The surface that the binder covered lay at the N-terminus of a BolA family transcriptional regulator from Bdellovibrionales, where a short loop led into a helix bearing both nonpolar and charged side chains. The binder was an antibody Fv, varied in successive steps. All structures and effects on binding described here were predicted by computation, not measured.

Target sequence: MTARELRIREIIEGSLHPTLLEIENESHMHSGPGSETHFKVLVVAPAFEGKSRIDRQRMVNDLLKNEMQTGLHALTQRALTPQEFENQKDALNFISPECRGGSKR

Starting Fv: VH: QITLKESGPTLVKPTQTLTLTCTVSGFSLTDYAVHWIRQPPGKALEWLGVILRKGRTHYNAAFMSRLTITKDNSKNQVVLTMNNMDPVDTATYYCARSEYLTFYFTYWGQGTLVTVSS VL: DIQMTQSPSSLSASVGDRVTITCKASQDISNELAWYQQKPGKAPKLLIYDASTRHTGVPDRFSGSGYGTDFTFTISSLQPEDIATYFCQQHSDSPWTFGQGTKLEIK

The two are predicted to dock like this:
Amino acid sequence: MTARELRIREIIEGSLHPTLLEIENESHMHSGPGSETHFKVLVVAPAFEGKSRIDRQRMVNDLLKNEMQTGLHALTQRALTPQEFENQKDALNFISPECRGGSKR
Amino acid sequence: QITLKESGPTLVKPTQTLTLTCTVSGFSLTDYAVHWIRQPPGKALEWLGVILRKGRTHYNAAFMSRLTITKDNSKNQVVLTMNNMDPVDTATYYCARSEYLTFYFTYWGQGTLVTVSS
Amino acid sequence: DIQMTQSPSSLSASVGDRVTITCKASQDISNELAWYQQKPGKAPKLLIYDASTRHTGVPDRFSGSGYGTDFTFTISSLQPEDIATYFCQQHSDSPWTFGQGTKLEIK
């Protein structure tokens, strides 16, 4: 697990208190150097209730601003309420099956 | 003044469980991560694991089957438990603080030598 | 795990000499490298982090450079109190791993 993944987890857990947080390092899927440059994040949190999709993206981007300034080149995010996650979870393929199957229940 | 101090047994027998306590002062365990790091005599330091400010733990895979780190924020204590000790586990054990979102070690305890022998 | 290889393993130098120690990572760690000083019977002391940033209170004679896999630690003018073992630590990927150290002695 890279230092950037650990920082992203601690930042999001400390501020949003998610019921689910999945992070995938996609840096190996892109041309160019670096192992900590491209991340995909699924955040399921009650804090998103009543928030628009744009507001949720802003909330997450604001939390990760320093990471983006220091080498996080691309962040793909999905920000859901717990109910939205329950309604979509069977159809949701946001995190790679290899990542989920290899390290998750 | 920021301090960390390791305490616990200095001699354990093979197969026994080691329990070490790190007592901290000058900062809150709710604000900073505390790591356990050991140094076998004459050898490189080995990182064992961390307990983060919110209580999430992360362990070196080489030790995770027999390693537990816990804390009590109100008592300013971080506890290392390591099962099934072996003579190769003889080392000086340190607790150390990293700054928020960093993984280099700014403050260290004095260390405690733990000898594992019959 | 990222392996850290230091060179040399030991070094003898005179007061006032420029001392250089190298550290090589087994994979790219960008600038995520720290340097420590450890005197016998004492805990390590952080000198440098992020390859080149001096920790608060560390004298200007200590410096670091490098990026990627190859890193250098320099003491510009060796002082008698600099007798110690010096080692690097990568802070890029867990487990955080350390070099085996360079024992520095005064001639």

Numbering is sequential along each chain. Binder residues are marked heavy or light, and unmarked residues belong to the target.

In the starting design, the first lead, heavy L101 lay against R7, E10 and I11, while heavy F103 and light W96 covered A3 and L6. Salt bridges joined heavy R53 to E10, heavy R56 to E13 and light E32 to R7. Light S92 and light S94 made main-chain hydrogen bonds with A3 and M1, respectively.

The first step, heavy Y100E/F103S, came out far behind the start in the prediction. In CDR-H3, the tyrosine had rested against E10 and the phenylalanine against A3 and L6. The variant could not be placed reliably on the target, but an acid beside E10 and the loss of nonpolar cover were both plausible costs.

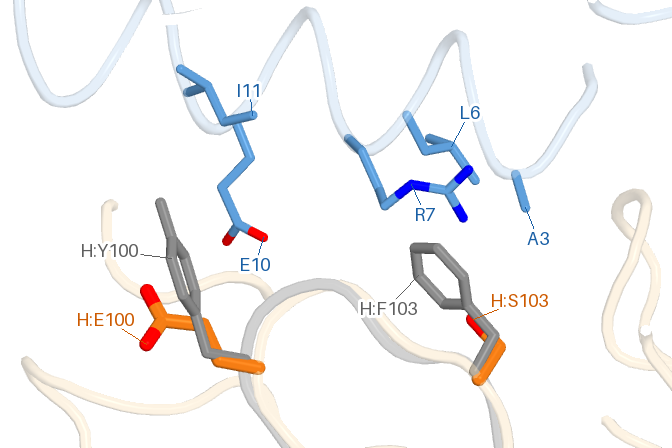
Heavy Y100E/F103S laid onto the earlier pose near A3, L6 and E10, with old side chains gray, new ones orange and target residues blue. Each close-up shows one of several predicted models, with close polar atoms joined by dashes; a bond that most other predictions lack is treated as absent in the text.

Light D93S/S94A was predicted to improve binding and became the current lead. In CDR-L3, the aspartate had touched T2 but sat near the similarly charged E36. The serine replacing it shed that charge and hydrogen-bonded to the M1 backbone. Light A94 gave up a side-chain hydrogen bond to M1 while keeping the main-chain one, and heavy F103 gained contact with R7. Relief of repulsion was a reasonable explanation, although neither change was tested alone.

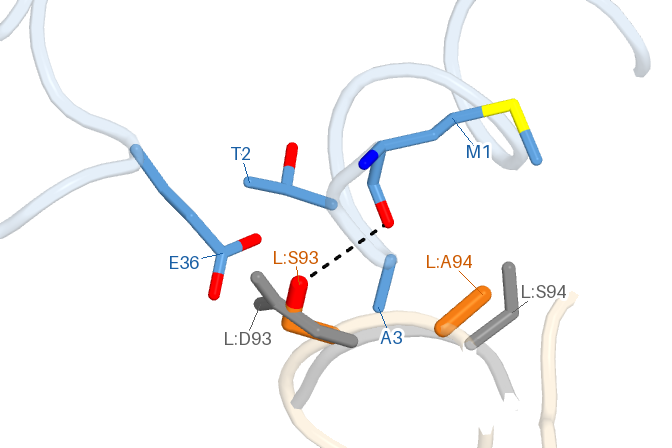
Light D93S/S94A with target M1, T2, A3 and E36.

With heavy L101F and light S93N, the Fv was expected to be a much weaker binder than the current lead. No dependable model of the complex emerged. A phenyl ring may have been too bulky for the leucine's place among R7, E10 and I11, or asparagine may have disturbed the hydrogen bond to M1.

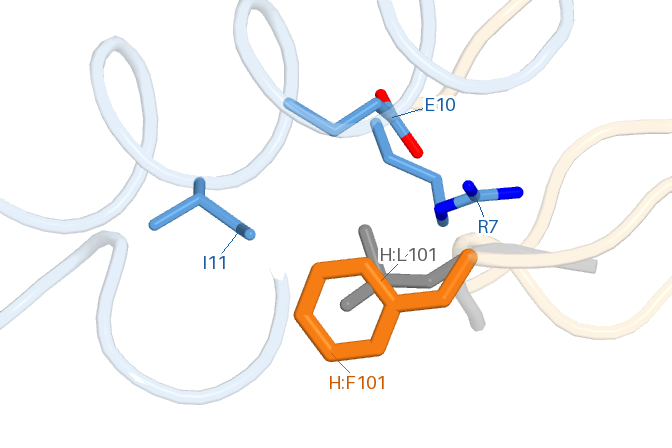
Heavy L101F superimposed on the earlier pose, with target R7, E10 and I11.

Heavy Y100M with light S93I was predicted to impair binding severely. These changes removed the ring beside E10 and the hydroxyl bonded to M1. Either loss could have mattered, and the variant's position was too uncertain to distinguish them.

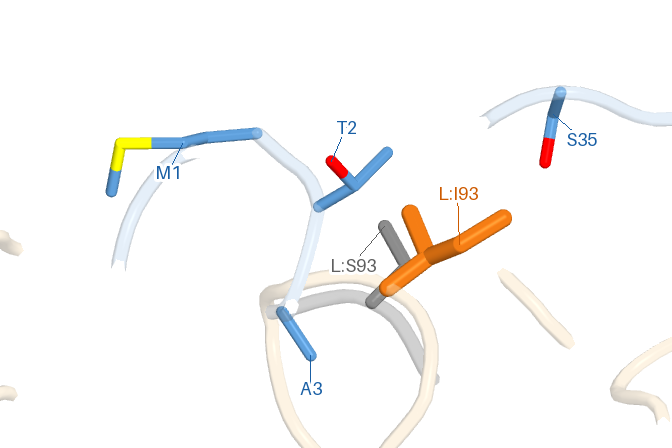
Light S93I with target M1, T2, A3 and S35.

The next step, heavy L52K/Y100H, also fell far behind in the prediction. Both original residues bordered E10, the leucine only marginally. Lysine might seem a natural partner for that acid, but no trustworthy pose supported such a pairing, and any benefit may have been outweighed by exchanging tyrosine for a smaller, more polar ring.

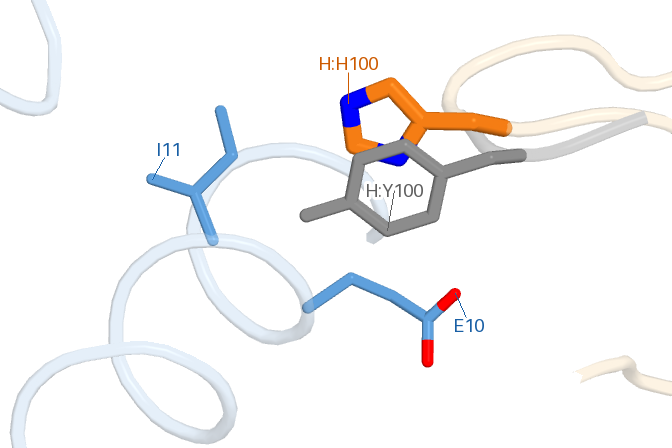
Heavy Y100H laid onto the earlier pose, with target E10 and I11.

Heavy R56Y/L101V was predicted to be very harmful. It removed the arginine that bridged to E13 and shortened the side chain lying across R7, E10 and I11. Valine might have reached the helix poorly, but without a credible pose the tyrosine's contribution remained unknown.

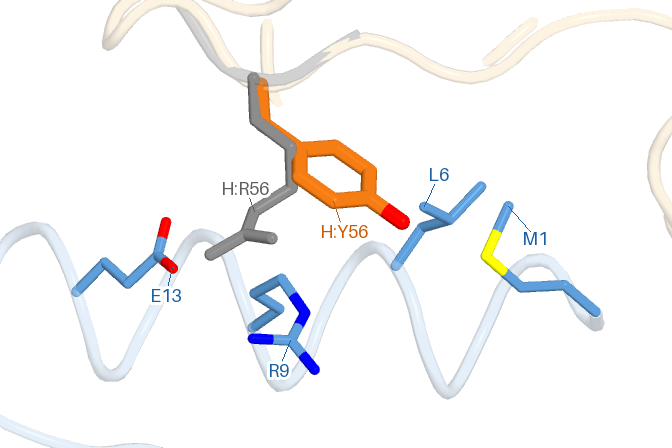
Heavy R56Y overlaid on the earlier pose, with target L6, R9 and E13.

Heavy R56F with light A94V came out ahead in the prediction and was carried forward. The CDR-H2 arginine had paired with E13 at the price of lying against the positive R9. Phenylalanine kept contact with R9 without that repulsion and also reached L6 and S103, in the target's C-terminal tail. Light V94 retained the main-chain bond to M1 and added side-chain contact with it. Elsewhere, heavy R53 gained a hydrogen bond to the E10 backbone and heavy K54 met E13, while heavy H58 left L6 and light S93 lost its bond to M1. Better nonpolar packing from the two changes together probably outweighed the lost salt bridge.

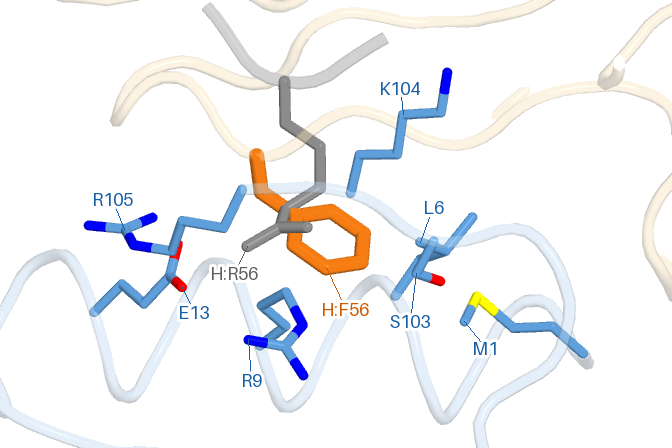
Heavy R56F with target L6, R9, E13 and S103.

Against this lead, heavy Y59H with light S92D was predicted to impair binding. Histidine did not maintain the tyrosine's contact with K104. Light D92 preserved the main-chain bond to A3 but brought a negative charge near E36, while light E32 lost both its proximity to E36 and its salt bridge to R7. An extra acid may have unsettled this already acidic corner.

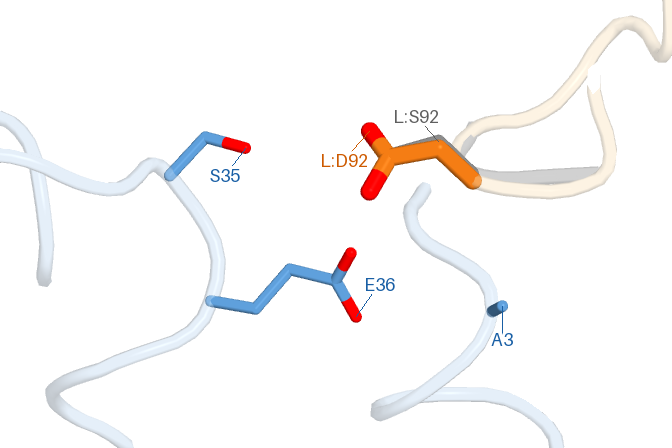
Light S92D with target A3, S35 and E36.

Heavy F56Q/H58L was expected to give a weaker binder. Glutamine only grazed R9, where the ring had engaged L6, R9 and target S103. Leucine kept contact with M1 and added L6, but gave up the histidine's contact with G102 and hydrogen bond to target S103. Light D28 gained a bond to the G34 backbone, yet heavy L52, heavy K54 and light V94 lost packing against E10, E13 and M1, respectively, suggesting a looser fit overall.

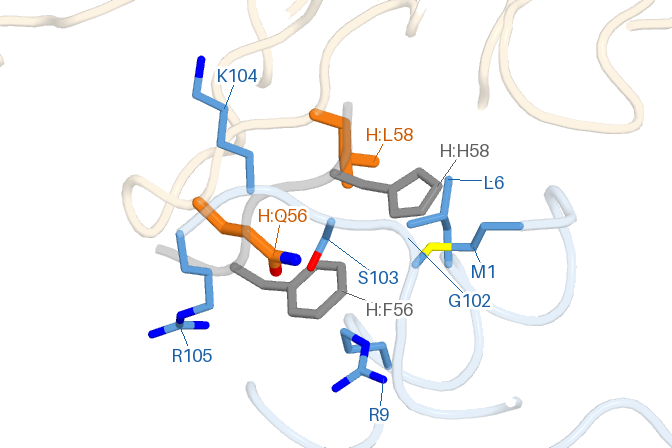
Heavy F56Q/H58L with target M1, L6, R9, G102 and S103.

Heavy K54L/L101I came out far behind in the prediction, with no reliable binding geometry. The lysine had lain against E13, where its charge was presumably welcome. Isoleucine matches leucine in size but branches closer to the backbone, which may have suited the surface around R7, E10 and I11 less well.

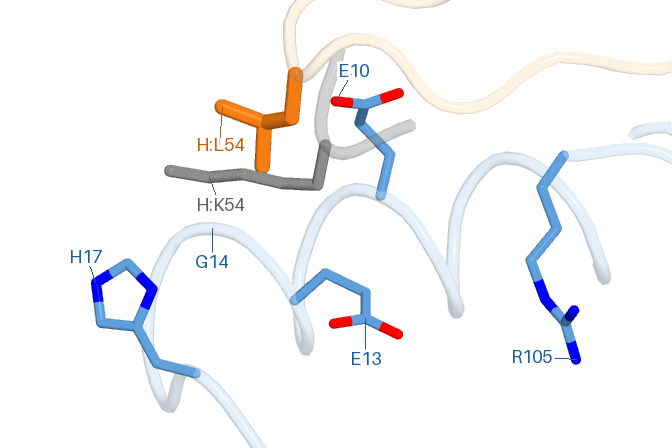
Heavy K54L with target E10, E13, G14 and H17.

Heavy L52H/H58Y was predicted to be harmful. The leucine had by now settled against R9 and E10, whereas histidine there scarcely reached E10. The new tyrosine contacted M1, L6 and target S103, heavy M64 engaged K104, and heavy Y100 met E10. However, heavy R53 lost its packing and backbone hydrogen bond with E10, and heavy K54 left E13. The added contacts apparently did not compensate for CDR-H2's reduced hold on this part of the helix.

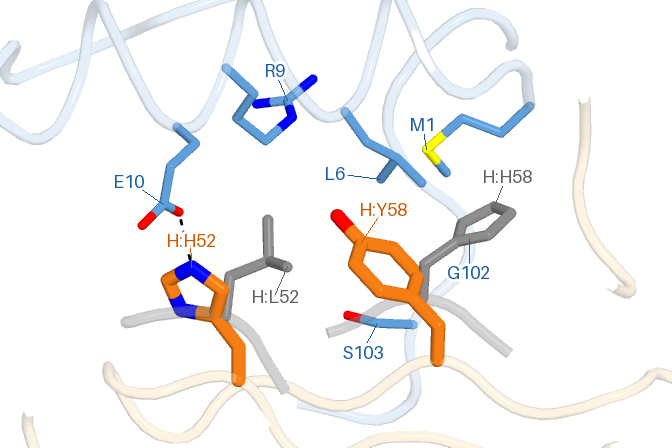
Heavy L52H/H58Y with target M1, L6, R9, E10 and S103.

Heavy T57I/Y59P was predicted to be harmless but no help, so the current lead stayed. The threonine's hydrogen bonds to the K104 backbone and the tyrosine's contact with that residue both disappeared, and neither replacement touched the target consistently. This suggested that holding K104 contributed little.

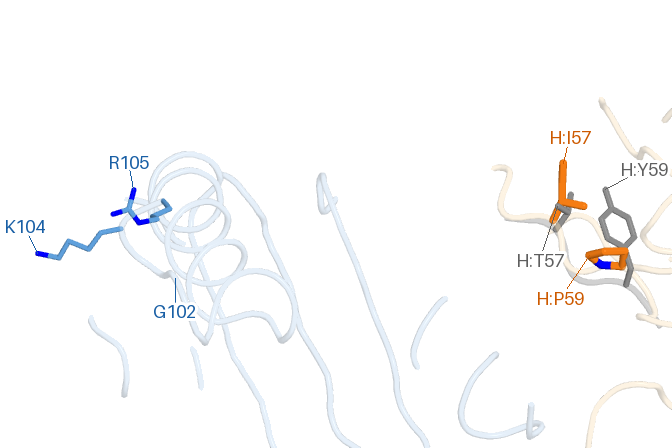
Heavy T57I/Y59P with target G102, K104 and R105.

Heavy L101I, paired this time with light S93G, was expected to make a much weaker binder. The complex could not be modelled with confidence. Glycine removed the side chain touching T2 and may have loosened CDR-L3. Still, another large loss with isoleucine pointed toward a need for leucine's shape, without isolating it.

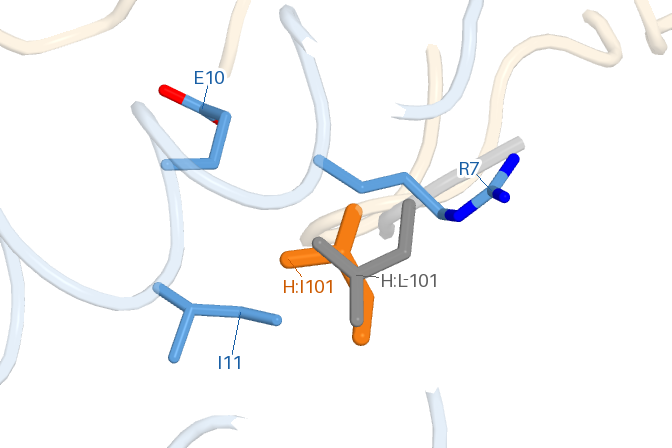
Heavy L101I with target R7, E10 and I11.

The prediction put heavy R53H/F56T behind the current lead. Histidine still touched and hydrogen-bonded to E10 but lacked the arginine's salt bridge. Threonine surrendered the ring's contacts with L6, R9 and target S103 and merely brushed E13. Although heavy H58 regained L6, that seemingly could not repay the lost charge pairing and cover.

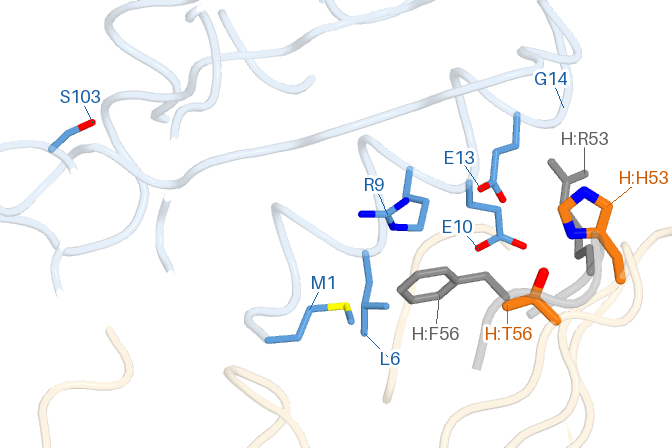
Heavy R53H/F56T with target L6, R9, E10 and E13.

Heavy H58Q with light W96F was predicted to be helpful, and this variant became the current lead. Glutamine kept contact with M1 and traded the histidine's interactions with target G102 and S103 for contact with L6. The smaller ring of light F96 stayed on L6 but left A3, and heavy F56 additionally reached R105. A better fit around L6 was one possible reason, though the credit belonged to the pair.

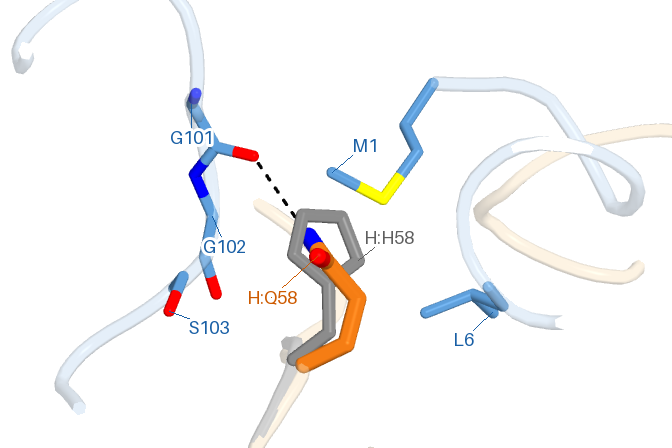
Heavy H58Q with target M1, L6, G102 and S103.

Heavy Q58H/Y100F was predicted to impair binding greatly. The restored histidine kept M1 but lost L6. The tyrosine had made only glancing contact with E10 and I11, and phenylalanine still skimmed E10. These modest differences did not explain so large a loss.

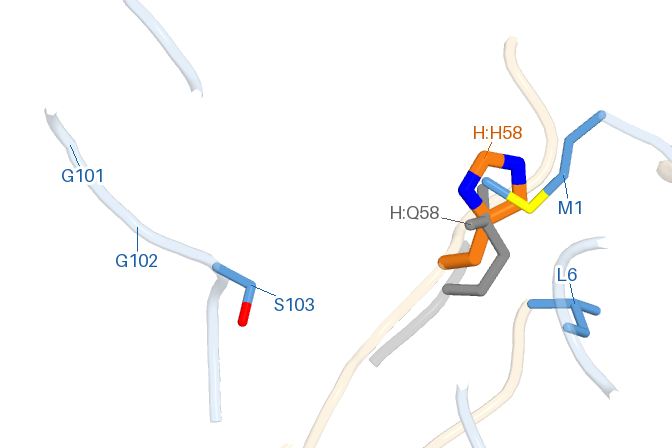
Heavy Q58H with target M1, L6, G102 and S103.

The best design overall therefore carried heavy R56F/H58Q and light D93S/S94V/W96F. It came out far ahead of the start in the prediction, with moderate confidence in its modelled interface.

Final Fv: VH: QITLKESGPTLVKPTQTLTLTCTVSGFSLTDYAVHWIRQPPGKALEWLGVILRKGFTQYNAAFMSRLTITKDNSKNQVVLTMNNMDPVDTATYYCARSEYLTFYFTYWGQGTLVTVSS VL: DIQMTQSPSSLSASVGDRVTITCKASQDISNELAWYQQKPGKAPKLLIYDASTRHTGVPDRFSGSGYGTDFTFTISSLQPEDIATYFCQQHSSVPFTFGQGTKLEIK

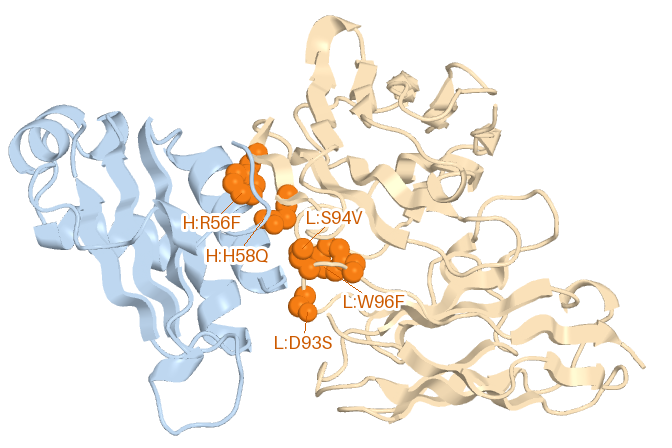
The whole final complex, with the target pale blue, the binder pale orange and side chains that differ from the start as orange spheres.

For this target, the predictions favored nonpolar cover along the helix, flanked by complementary charges. Heavy L101 lay across R7, E10 and I11, and heavy L52 against R9 and E10, while phenylalanines at heavy 56, heavy 103 and light 96 surrounded L6 together with heavy Q58. Basic heavy R53 and heavy K54 faced E10 and E13, and acidic light E32 paired with R7. At the N-terminus, the favored arrangement kept the main-chain bonds from light 92 and light 94, with a small neutral serine at light 93 and valine against M1.

The predictions disfavored acids in CDR-L3 near E36, and glutamine or threonine in place of the ring at heavy 56, while contacts with K104 appeared dispensable. Every variant that replaced heavy Y100 or heavy L101, even conservatively, suffered a large predicted loss. Each also carried a second change, but the pattern argued for keeping that tyrosine and leucine.